User: The target is a BlaI/MecI/CopY family transcriptional regulator from a Clostridiaceae bacterium, perhaps one domain of it. Target: MRKSGSPRESVKESVKESVSEKAKESTKVPSKSTRISDAEWQVMNVIWNQGKTTSRDIIRQLEKETNWSEMTIRTLIGRLVKKKVAGYEIDKNDKRIYYYYPIIEREQCIKEETNIFLKKFYDGALSSMLSSFVKKDQLTREEMDELINILETSRGHFCRLDN
The binder is a nanobody, numbered here straight along its chain. Starting binder: QVQLVESGGGLVQAGGSLRLSCAASGSIDDFMRIGWYRQAPGKQRELVAVIHIDDKIEYADSVEGRSTISSDNAKNTVYLQLSSLKPEDTAVYYCNALIFWGSGDYDAEDYWGQGTQVTVSS

Predicted structure:
């Protein structure tokens, strides 16, 4: 009774495939292949800016910004798909045409890269990084004022600024 | 320029099982997708199962729960295990690969095998 083939709720959950695809992929993606290269980052910037788009439109944009061949760009798109950083849909009428979209949003990718950087150089602490810049006079007055403004705008849920 | 060779078809009794193989002449790591379609007489070719480059697997509703697609990338071979076979599974089964070097408006190029007949008798 308890163990009898209860319907696969996970199967019904997988009907919401875009969400379940992202969740499954993020839990099973090998860590060593998750990082994206600088070239792949340039491709992702186009995809993030254009949203759901085609390889032709990605290529057209990158030809304005790089000297890369069409084949190079298609290879980079394929790598991003394999790394599950970009997703795809296949055209309903022509299976040779793909539409690409971001699986991992720009802000999330930046956060993950920043966290890796923080762990490597600052023991994972954002405050340690900021303290280093403040203590060494690495910030201009304009940069300091801007940082204070950002923190004050956000302070409702965190802590008061004593600067 | 990619060749796909199917094998493993044949005659099988209803309720039986069959394993189809598709050997590719190139590295299947370069494929946007590879898998199986089938065509019964008088019908359009339809998806059976595919593995996508991001490891997502897609099955047709008609074979879900009765089929398993898998790959051996070292041998450049894709397998389709069919079980609990029904007479309506009778068809020519085709291996299909979609390779990521299209040009112009196309992202990829289709390659098809010659097909292998599966016949399920009552």
């Amino acid at each position: 009774m308890r163990k009898s083939g209860s319907p696969r709720e996970s199967v019904k959950e997988s009907v919401k495939e875009s969400v379940s695809e992202k969740a499954k992929e993020s839990t099973k993606v090998p860590s060593k292949s998750t990082r994206i290269s600088d070239a792949e980052w340039q491709v992702m910037n186009v995809i993030w800016n254009q949203g759901k788009t085609t390889s032709r439109d990605i290529i057209r944009q990158l030809e304005k910004e790089t000297n890369w061949s069409e084949m190079t760009i298609r290879t980079l798109i394929g790598r991003l798909v394999k790394k599950k950083v970009a997703g795809y849909e296949i055209d309903k009428n022509d299976k040779r045409i793909y539409y690409y979209y971001p699986i991992i949003e720009r802000e999330q990718c930046i956060k993950e890269e920043t966290n890796i950087f923080l762990k490597k150089f600052y023991d994972g602490a954002l405050s340690s990084m900021l303290s280093s810049f403040v203590k060494k006079d690495q910030l201009t007055r304009e940069e300091m004022d801007e940082l204070i403004n950002i923190l004050e705008t956000s302070r409702g849920h965190f802590c008061r600024l004593d600067n | 320029q990619v060749q796909l060779v199917e094998s493993g078809g044949g005659l099988v009794q209803a309720g039986g099982s069959l394993r189809l193989s598709c050997a590719a002449s190139g590295s299947i790591d370069d494929f946007m997708r590879i898998g199986w379609y089938r065509q019964a007489p008088g019908k359009q070719r339809e998806l059976v199962a595919v593995i996508h480059i991001d490891d997502k697997i897609e099955y047709a509703d008609s074979v879900e729960g009765r089929s398993t697609i898998s790959s051996d990338n070292a041998k450049n071979t894709v397998y389709l295990q069919l079980s609990s076979l029904k007479p309506e599974d009778t068809a020519v089964y085709y291996c299909n690969a979609l390779i990521f070097w299209g040009s112009g408006d196309y992202d990829a190029e289709d390659y098809w095998g010659q097909g292998t007949q599966v016949t399920v008798s009552s």
Where does it sit?

Expert: Every pose and ranking we discuss comes from a structure prediction model, not from a laboratory measurement. In the model, the nanobody covers target helix residues such as Ser55, Arg56, Met71, Arg74 and Gly78, strand residues Tyr88, Tyr98 and Tyr100, and the loop residues Lys95, Arg96 and Ile97. That surface is rich in positive charge and tyrosine.

CDR3 does most of the work. The binder's Asp107 forms a salt bridge with target Arg74 and hydrogen bonds with Ser55, Arg96 and Tyr98. Its Tyr106 reaches Arg96 and Ile97, and its Phe100 lies against Arg74, Ile77 and Gly78. From CDR2, His52 and Asp54 hydrogen-bond to target Tyr88. From CDR1, Met32 touches Tyr98, while Arg33 sits near the like-charged Lys95.

User: Take that design as the parent. What does the mutation serine 103 to tyrosine do, in CDR3?

Expert: The mutant scores level with the parent, which stays. Ser103 only grazes target Glu70 and Arg74, and Tyr103 does little more than graze Arg74. The pose shifts, and neighbouring Gly102 loses its backbone hydrogen bond to Arg74. The larger aromatic ring probably adds little because it finds no firm partner.

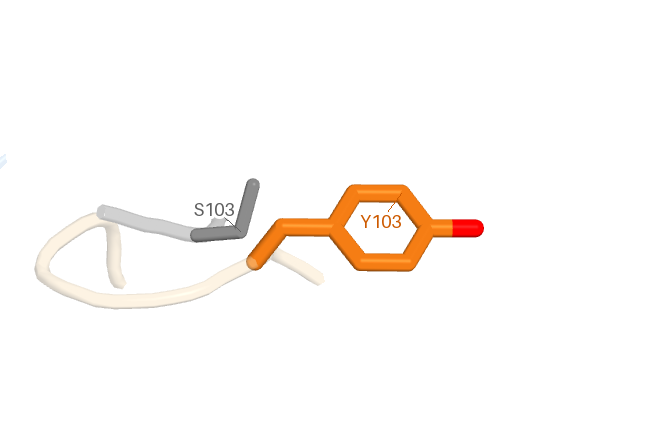
Serine 103 to tyrosine, with the old side chain in gray and the new one in orange; target residues would be blue, but none is close enough to be drawn. Dashes in these pictures mark polar contacts in a single prediction; the text counts only contacts that most of the models share.

User: Next, a double mutant: histidine 52 to methionine in CDR2 and tyrosine 106 to tryptophan in CDR3.

Expert: It ranks lower, so the parent is kept. In the parent, His52 packs against target Tyr88 and hydrogen-bonds to it, while Tyr106 hydrogen-bonds to Arg96 and lies on Arg96 and Ile97. The model gives the mutant no pose it trusts, so there are no new contacts to read. One likely factor is that methionine cannot replace histidine's side-chain hydrogen bond, but the two mutations can't be separated.

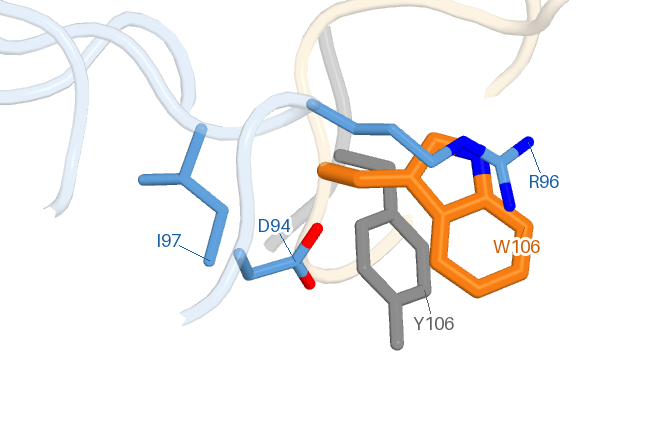
Tyrosine 106 to tryptophan, with target residues Asp94, Arg96 and Ile97.

User: What about isoleucine 34 to valine, in CDR1?

Expert: No real change in rank, and the parent stays. Neither side chain holds a steady contact with the target. The pose shifts, and the binder's Asp105 gains a salt bridge with target Arg56, yet the score doesn't follow. Valine is only slightly smaller than isoleucine and just as greasy, which probably explains the small effect.

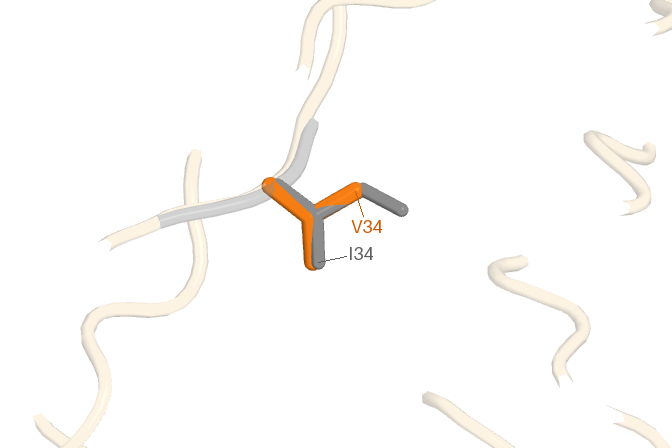
Isoleucine 34 to valine, with no target residue close enough to be drawn.

User: And alanine 108 to threonine, near the end of CDR3?

Expert: Again the two are about equal, and the mutation isn't carried forward. Residue 108 pairs backbone to backbone with target Arg96 before and after. Thr108 also packs on Tyr98, but the binder's Leu98 loses its own contact there. Asp105 gains a salt bridge with Arg56 here too. The likeliest reading is that one contact on Tyr98 replaces another.

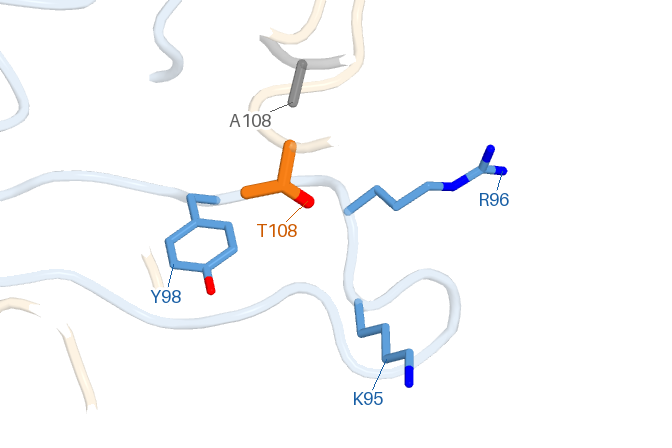
Alanine 108 to threonine, with target residues Lys95, Arg96 and Tyr98.

User: Now tryptophan 101 to alanine, in the middle of CDR3.

Expert: This mutant scores far above the parent and takes its place, so Ala101 is carried forward. Trp101 has no steady contact with the target. Ala101 makes a backbone hydrogen bond to Arg74, while Gly102 loses the one it had. That is close to an even trade, so the contacts alone don't explain so large a gain. It may help to be rid of a bulky, greasy side chain that had no partner.

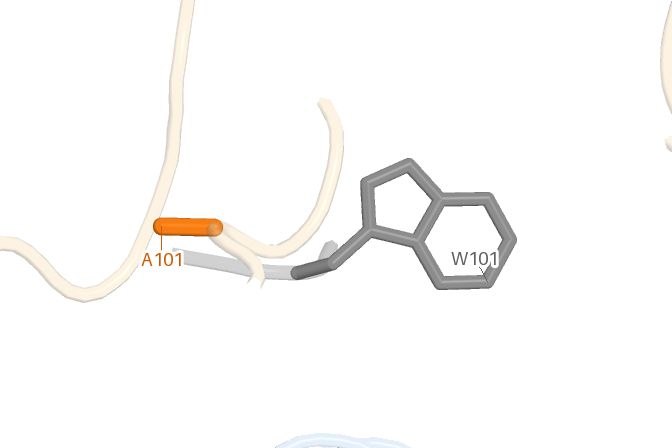
Tryptophan 101 to alanine, with no target residue close enough to be drawn.

User: On the new parent, try phenylalanine 100 to methionine together with aspartate 105 to tyrosine.

Expert: The double mutant ranks higher and becomes the parent, with Met100 and Tyr105 both kept. Met100 still covers target Met71 and Arg74, but trades Gly78 for Thr75. Asp105 gives up its salt bridge with Arg56, and Tyr105 packs on Arg56 and Ile97 instead. Gly102 and Gly104 gain backbone hydrogen bonds to Met71 and Glu70, while Ile53 loses Val81. Tyrosine's broader surface may suit Arg56 and Ile97, though the credit can't be divided.

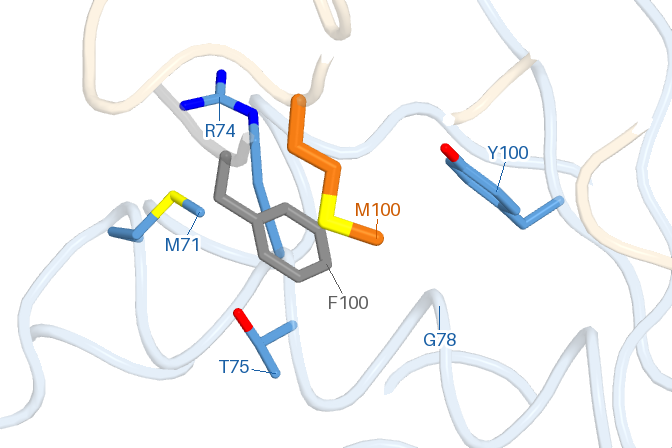
Phenylalanine 100 to methionine, with target residues Met71, Arg74, Thr75, Gly78 and Tyr100.

User: Then three at once: lysine 56 to arginine in CDR2, glycine 102 to alanine, and tyrosine 105 back to aspartate.

Expert: The triple mutant is on a par with the parent, which remains. The binder's Arg56 hydrogen-bonds to target Tyr88 and packs on it, where Lys56 had no steady contact. Ala102 keeps the backbone pairing with Met71. Asp105 recovers the salt bridge with the target's own Arg56 but loses the packing on Ile97. Gains and losses may simply offset each other.

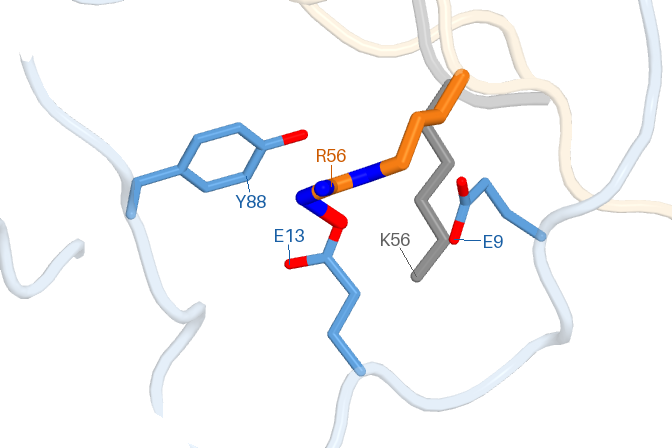
Lysine 56 to arginine, with target residues Glu9, Glu13 and Tyr88.

User: Another triple: aspartate 30 to serine, aspartate 54 to glycine and alanine 108 to aspartate.

Expert: That one scores below the parent, so none of it is kept. Asp54 had hydrogen bonds to Lys84 and Tyr88, and Gly54 keeps only faint touches on Gly78, Val81 and Lys82. Asp108 loses the backbone pairing with Arg96. Ser30 does gain packing on Arg74, but the nanobody settles into a different pose. Glycine has no side chain with which to replace aspartate's hydrogen bond to Tyr88, a plausible part of the loss.

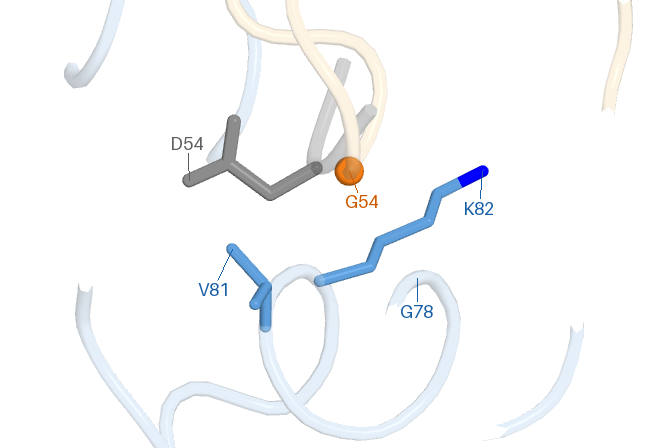
Aspartate 54 to glycine, with target residues Gly78, Val81 and Lys82.

User: What if glycine 102 to alanine is made alone?

Expert: It neither gains nor loses noticeably, and the parent keeps Gly102. The backbone pairing with target Met71 survives, and Ala102 adds a little packing on the same residue. A single methyl group is a small change, which fits the flat result.

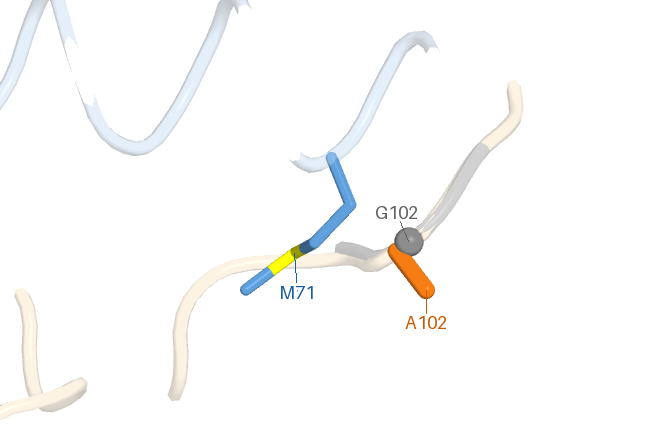
Glycine 102 to alanine, with target residue Met71.

User: Next come aspartate 30 to glutamate, tyrosine 105 to tryptophan and aspartate 107 to serine, together.

Expert: The mutant ranks lower, and the parent stands. Asp107 had side-chain hydrogen bonds to Ser55, Tyr100 and the backbone of Tyr98, plus a backbone pairing with Arg96. Ser107 retains only packing, on Ile97 and Tyr98. Trp105 loses the hold on Arg56 and Ile97, and Glu30 merely brushes Thr75. Some new packing appears around Tyr98 and Tyr100, evidently not enough. Serine's lack of negative charge beside so basic a surface may contribute, but three mutations are mixed here.

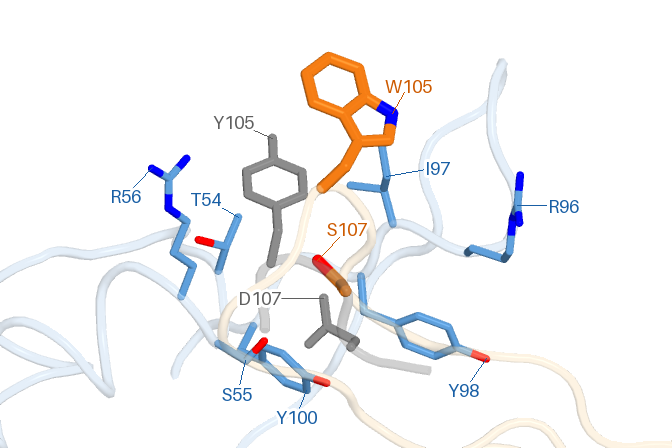
Aspartate 107 to serine and tyrosine 105 to tryptophan, with target residues Thr54, Ser55, Arg56, Arg96, Ile97, Tyr98 and Tyr100.

User: And alanine 101 back to tryptophan, with aspartate 107 to tyrosine?

Expert: This mutant falls far below the parent, which is retained. Trp101 finds only weak touches on Ser55, Ile59 and Arg74. Tyr107 packs on Arg96 and Ile97, but Asp107's hydrogen bonds are gone and the pose is a different one. Tyrosine brings no negative charge to this basic patch, a likely handicap, and the bulk at 101 may add to it.

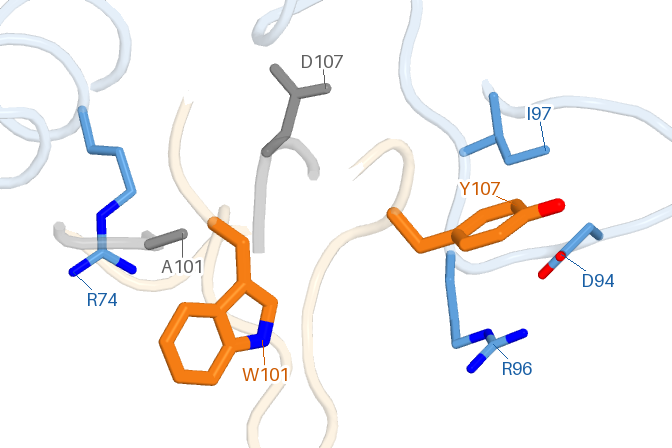
Aspartate 107 to tyrosine and alanine 101 to tryptophan, with target residues Arg74, Asp94, Arg96 and Ile97.

User: Consider the two glycines: glycine 102 to isoleucine and glycine 104 to histidine.

Expert: Together they score below the parent, and both glycines stay. Ile102 loses the backbone pairing with Met71 and just grazes Glu70 and Arg74. His104 swaps backbone hydrogen bonds to Glu70 and Arg74 for one to Arg56. Tyr106 also loses its backbone hydrogen bond to Arg74, while Asp107 gains a bond to the backbone of Ser55. Both new side chains are much bulkier than glycine's lone hydrogen, which may disturb this stretch.

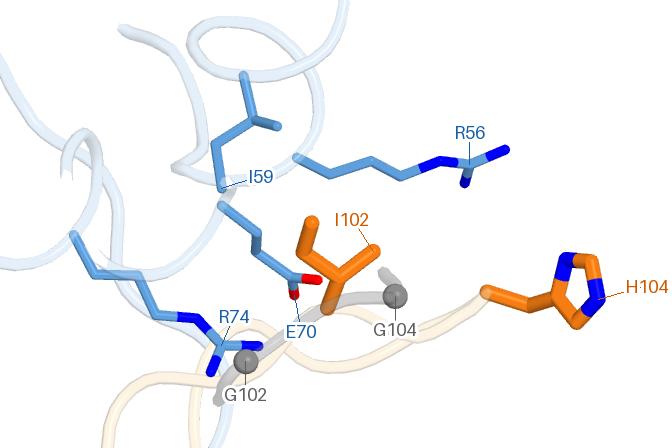
Glycine 104 to histidine and glycine 102 to isoleucine, with target residues Arg56, Ile59, Glu70 and Arg74.

User: Now leucine 98 to phenylalanine, alanine 108 to glycine and aspartate 110 to glutamine.

Expert: The triple mutant scores above the parent and replaces it, carrying all three mutations forward. Leu98 packed on Lys95, whereas Phe98 packs on Arg96 and Tyr98. Arg33 now hydrogen-bonds to Tyr98 and to the backbone of Lys95. Against that, Gly108 and Gly102 lose their backbone pairings with Arg96 and Met71. Residue 110 has no steady contact either way. An aromatic ring suits a neighbour like Tyr98, a possible reason, though no single mutation is isolated.

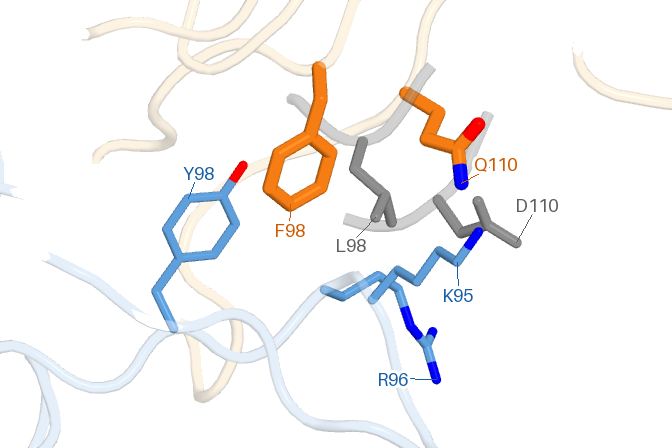
Leucine 98 to phenylalanine and aspartate 110 to glutamine, with target residues Lys95, Arg96 and Tyr98.

User: On this parent, what does serine 103 to alanine do?

Expert: The ranking hardly moves, and Ser103 stays. Serine and alanine alike make only a slight touch on Glu70. With so little contact to lose, removing the hydroxyl probably costs little.

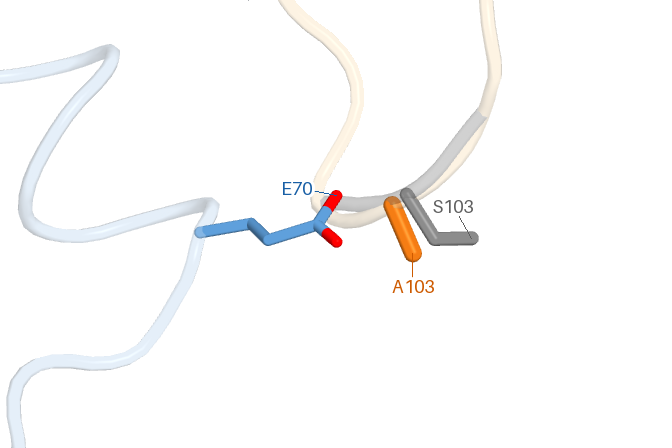
Serine 103 to alanine, with target residue Glu70.

User: And serine 103 to tyrosine, this time on the present parent?

Expert: It comes out even with the parent, which is unchanged. Tyr103 also just skims Glu70. The pose shifts and Asp30 gains a salt bridge with target Lys82, but the score doesn't register it. Position 103 seems too marginal for size to matter much.

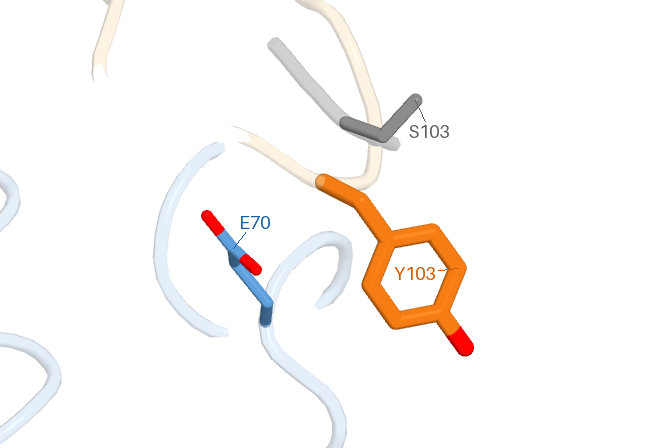
Serine 103 to tyrosine, with target residue Glu70.

User: So which design ends up on top?

Expert: The one with Phe98, Met100, Ala101, Tyr105, Gly108 and Gln110. It ranks far higher than the starting design, and its predicted interface is confident, though whether it binds in reality is unknown.

Final binder: QVQLVESGGGLVQAGGSLRLSCAASGSIDDFMRIGWYRQAPGKQRELVAVIHIDDKIEYADSVEGRSTISSDNAKNTVYLQLSSLKPEDTAVYYCNAFIMAGSGYYDGEQYWGQGTQVTVSS

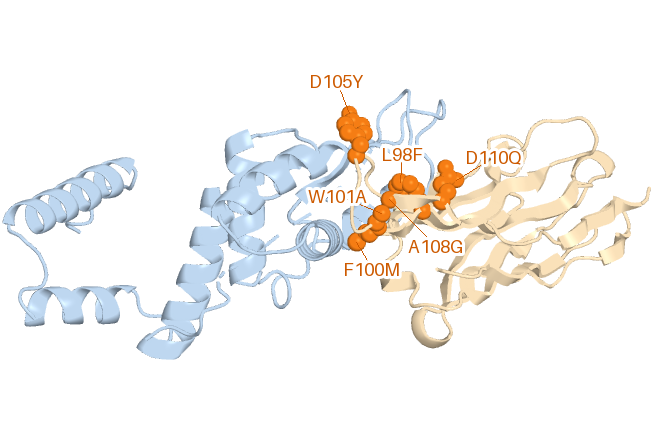
The whole final complex, with the target in pale blue, the binder in pale orange and the side chains that differ from the start as orange spheres.

User: What does this target want from a binder?

Expert: The predictions favor an acidic residue at 107, where aspartate meets Arg74, Ser55, Arg96 and the strand tyrosines. Both replacements there rank lower, though always alongside other mutations. Tyr106 on Arg96 and Ile97, and His52 and Asp54 on Tyr88, look worth keeping, with the same caution.

Position 101 favors a small residue: alanine in place of tryptophan is the clearest single gain. Phe98 against Tyr98, Met100 against Met71 and Arg74, and Tyr105 against Arg56 and Ile97 all belong to improved designs, but each arrived with company. Position 102 tolerates alanine, while isoleucine there, paired with histidine at 104, does worse. Position 103 accepts serine, alanine or tyrosine equally.

What the predictions advise against is bulk at 101, loss of the acid at 107, and large side chains at the 102 and 104 glycines. They also warn against counting contacts: several mutants gain a salt bridge or hydrogen bond without ranking any higher.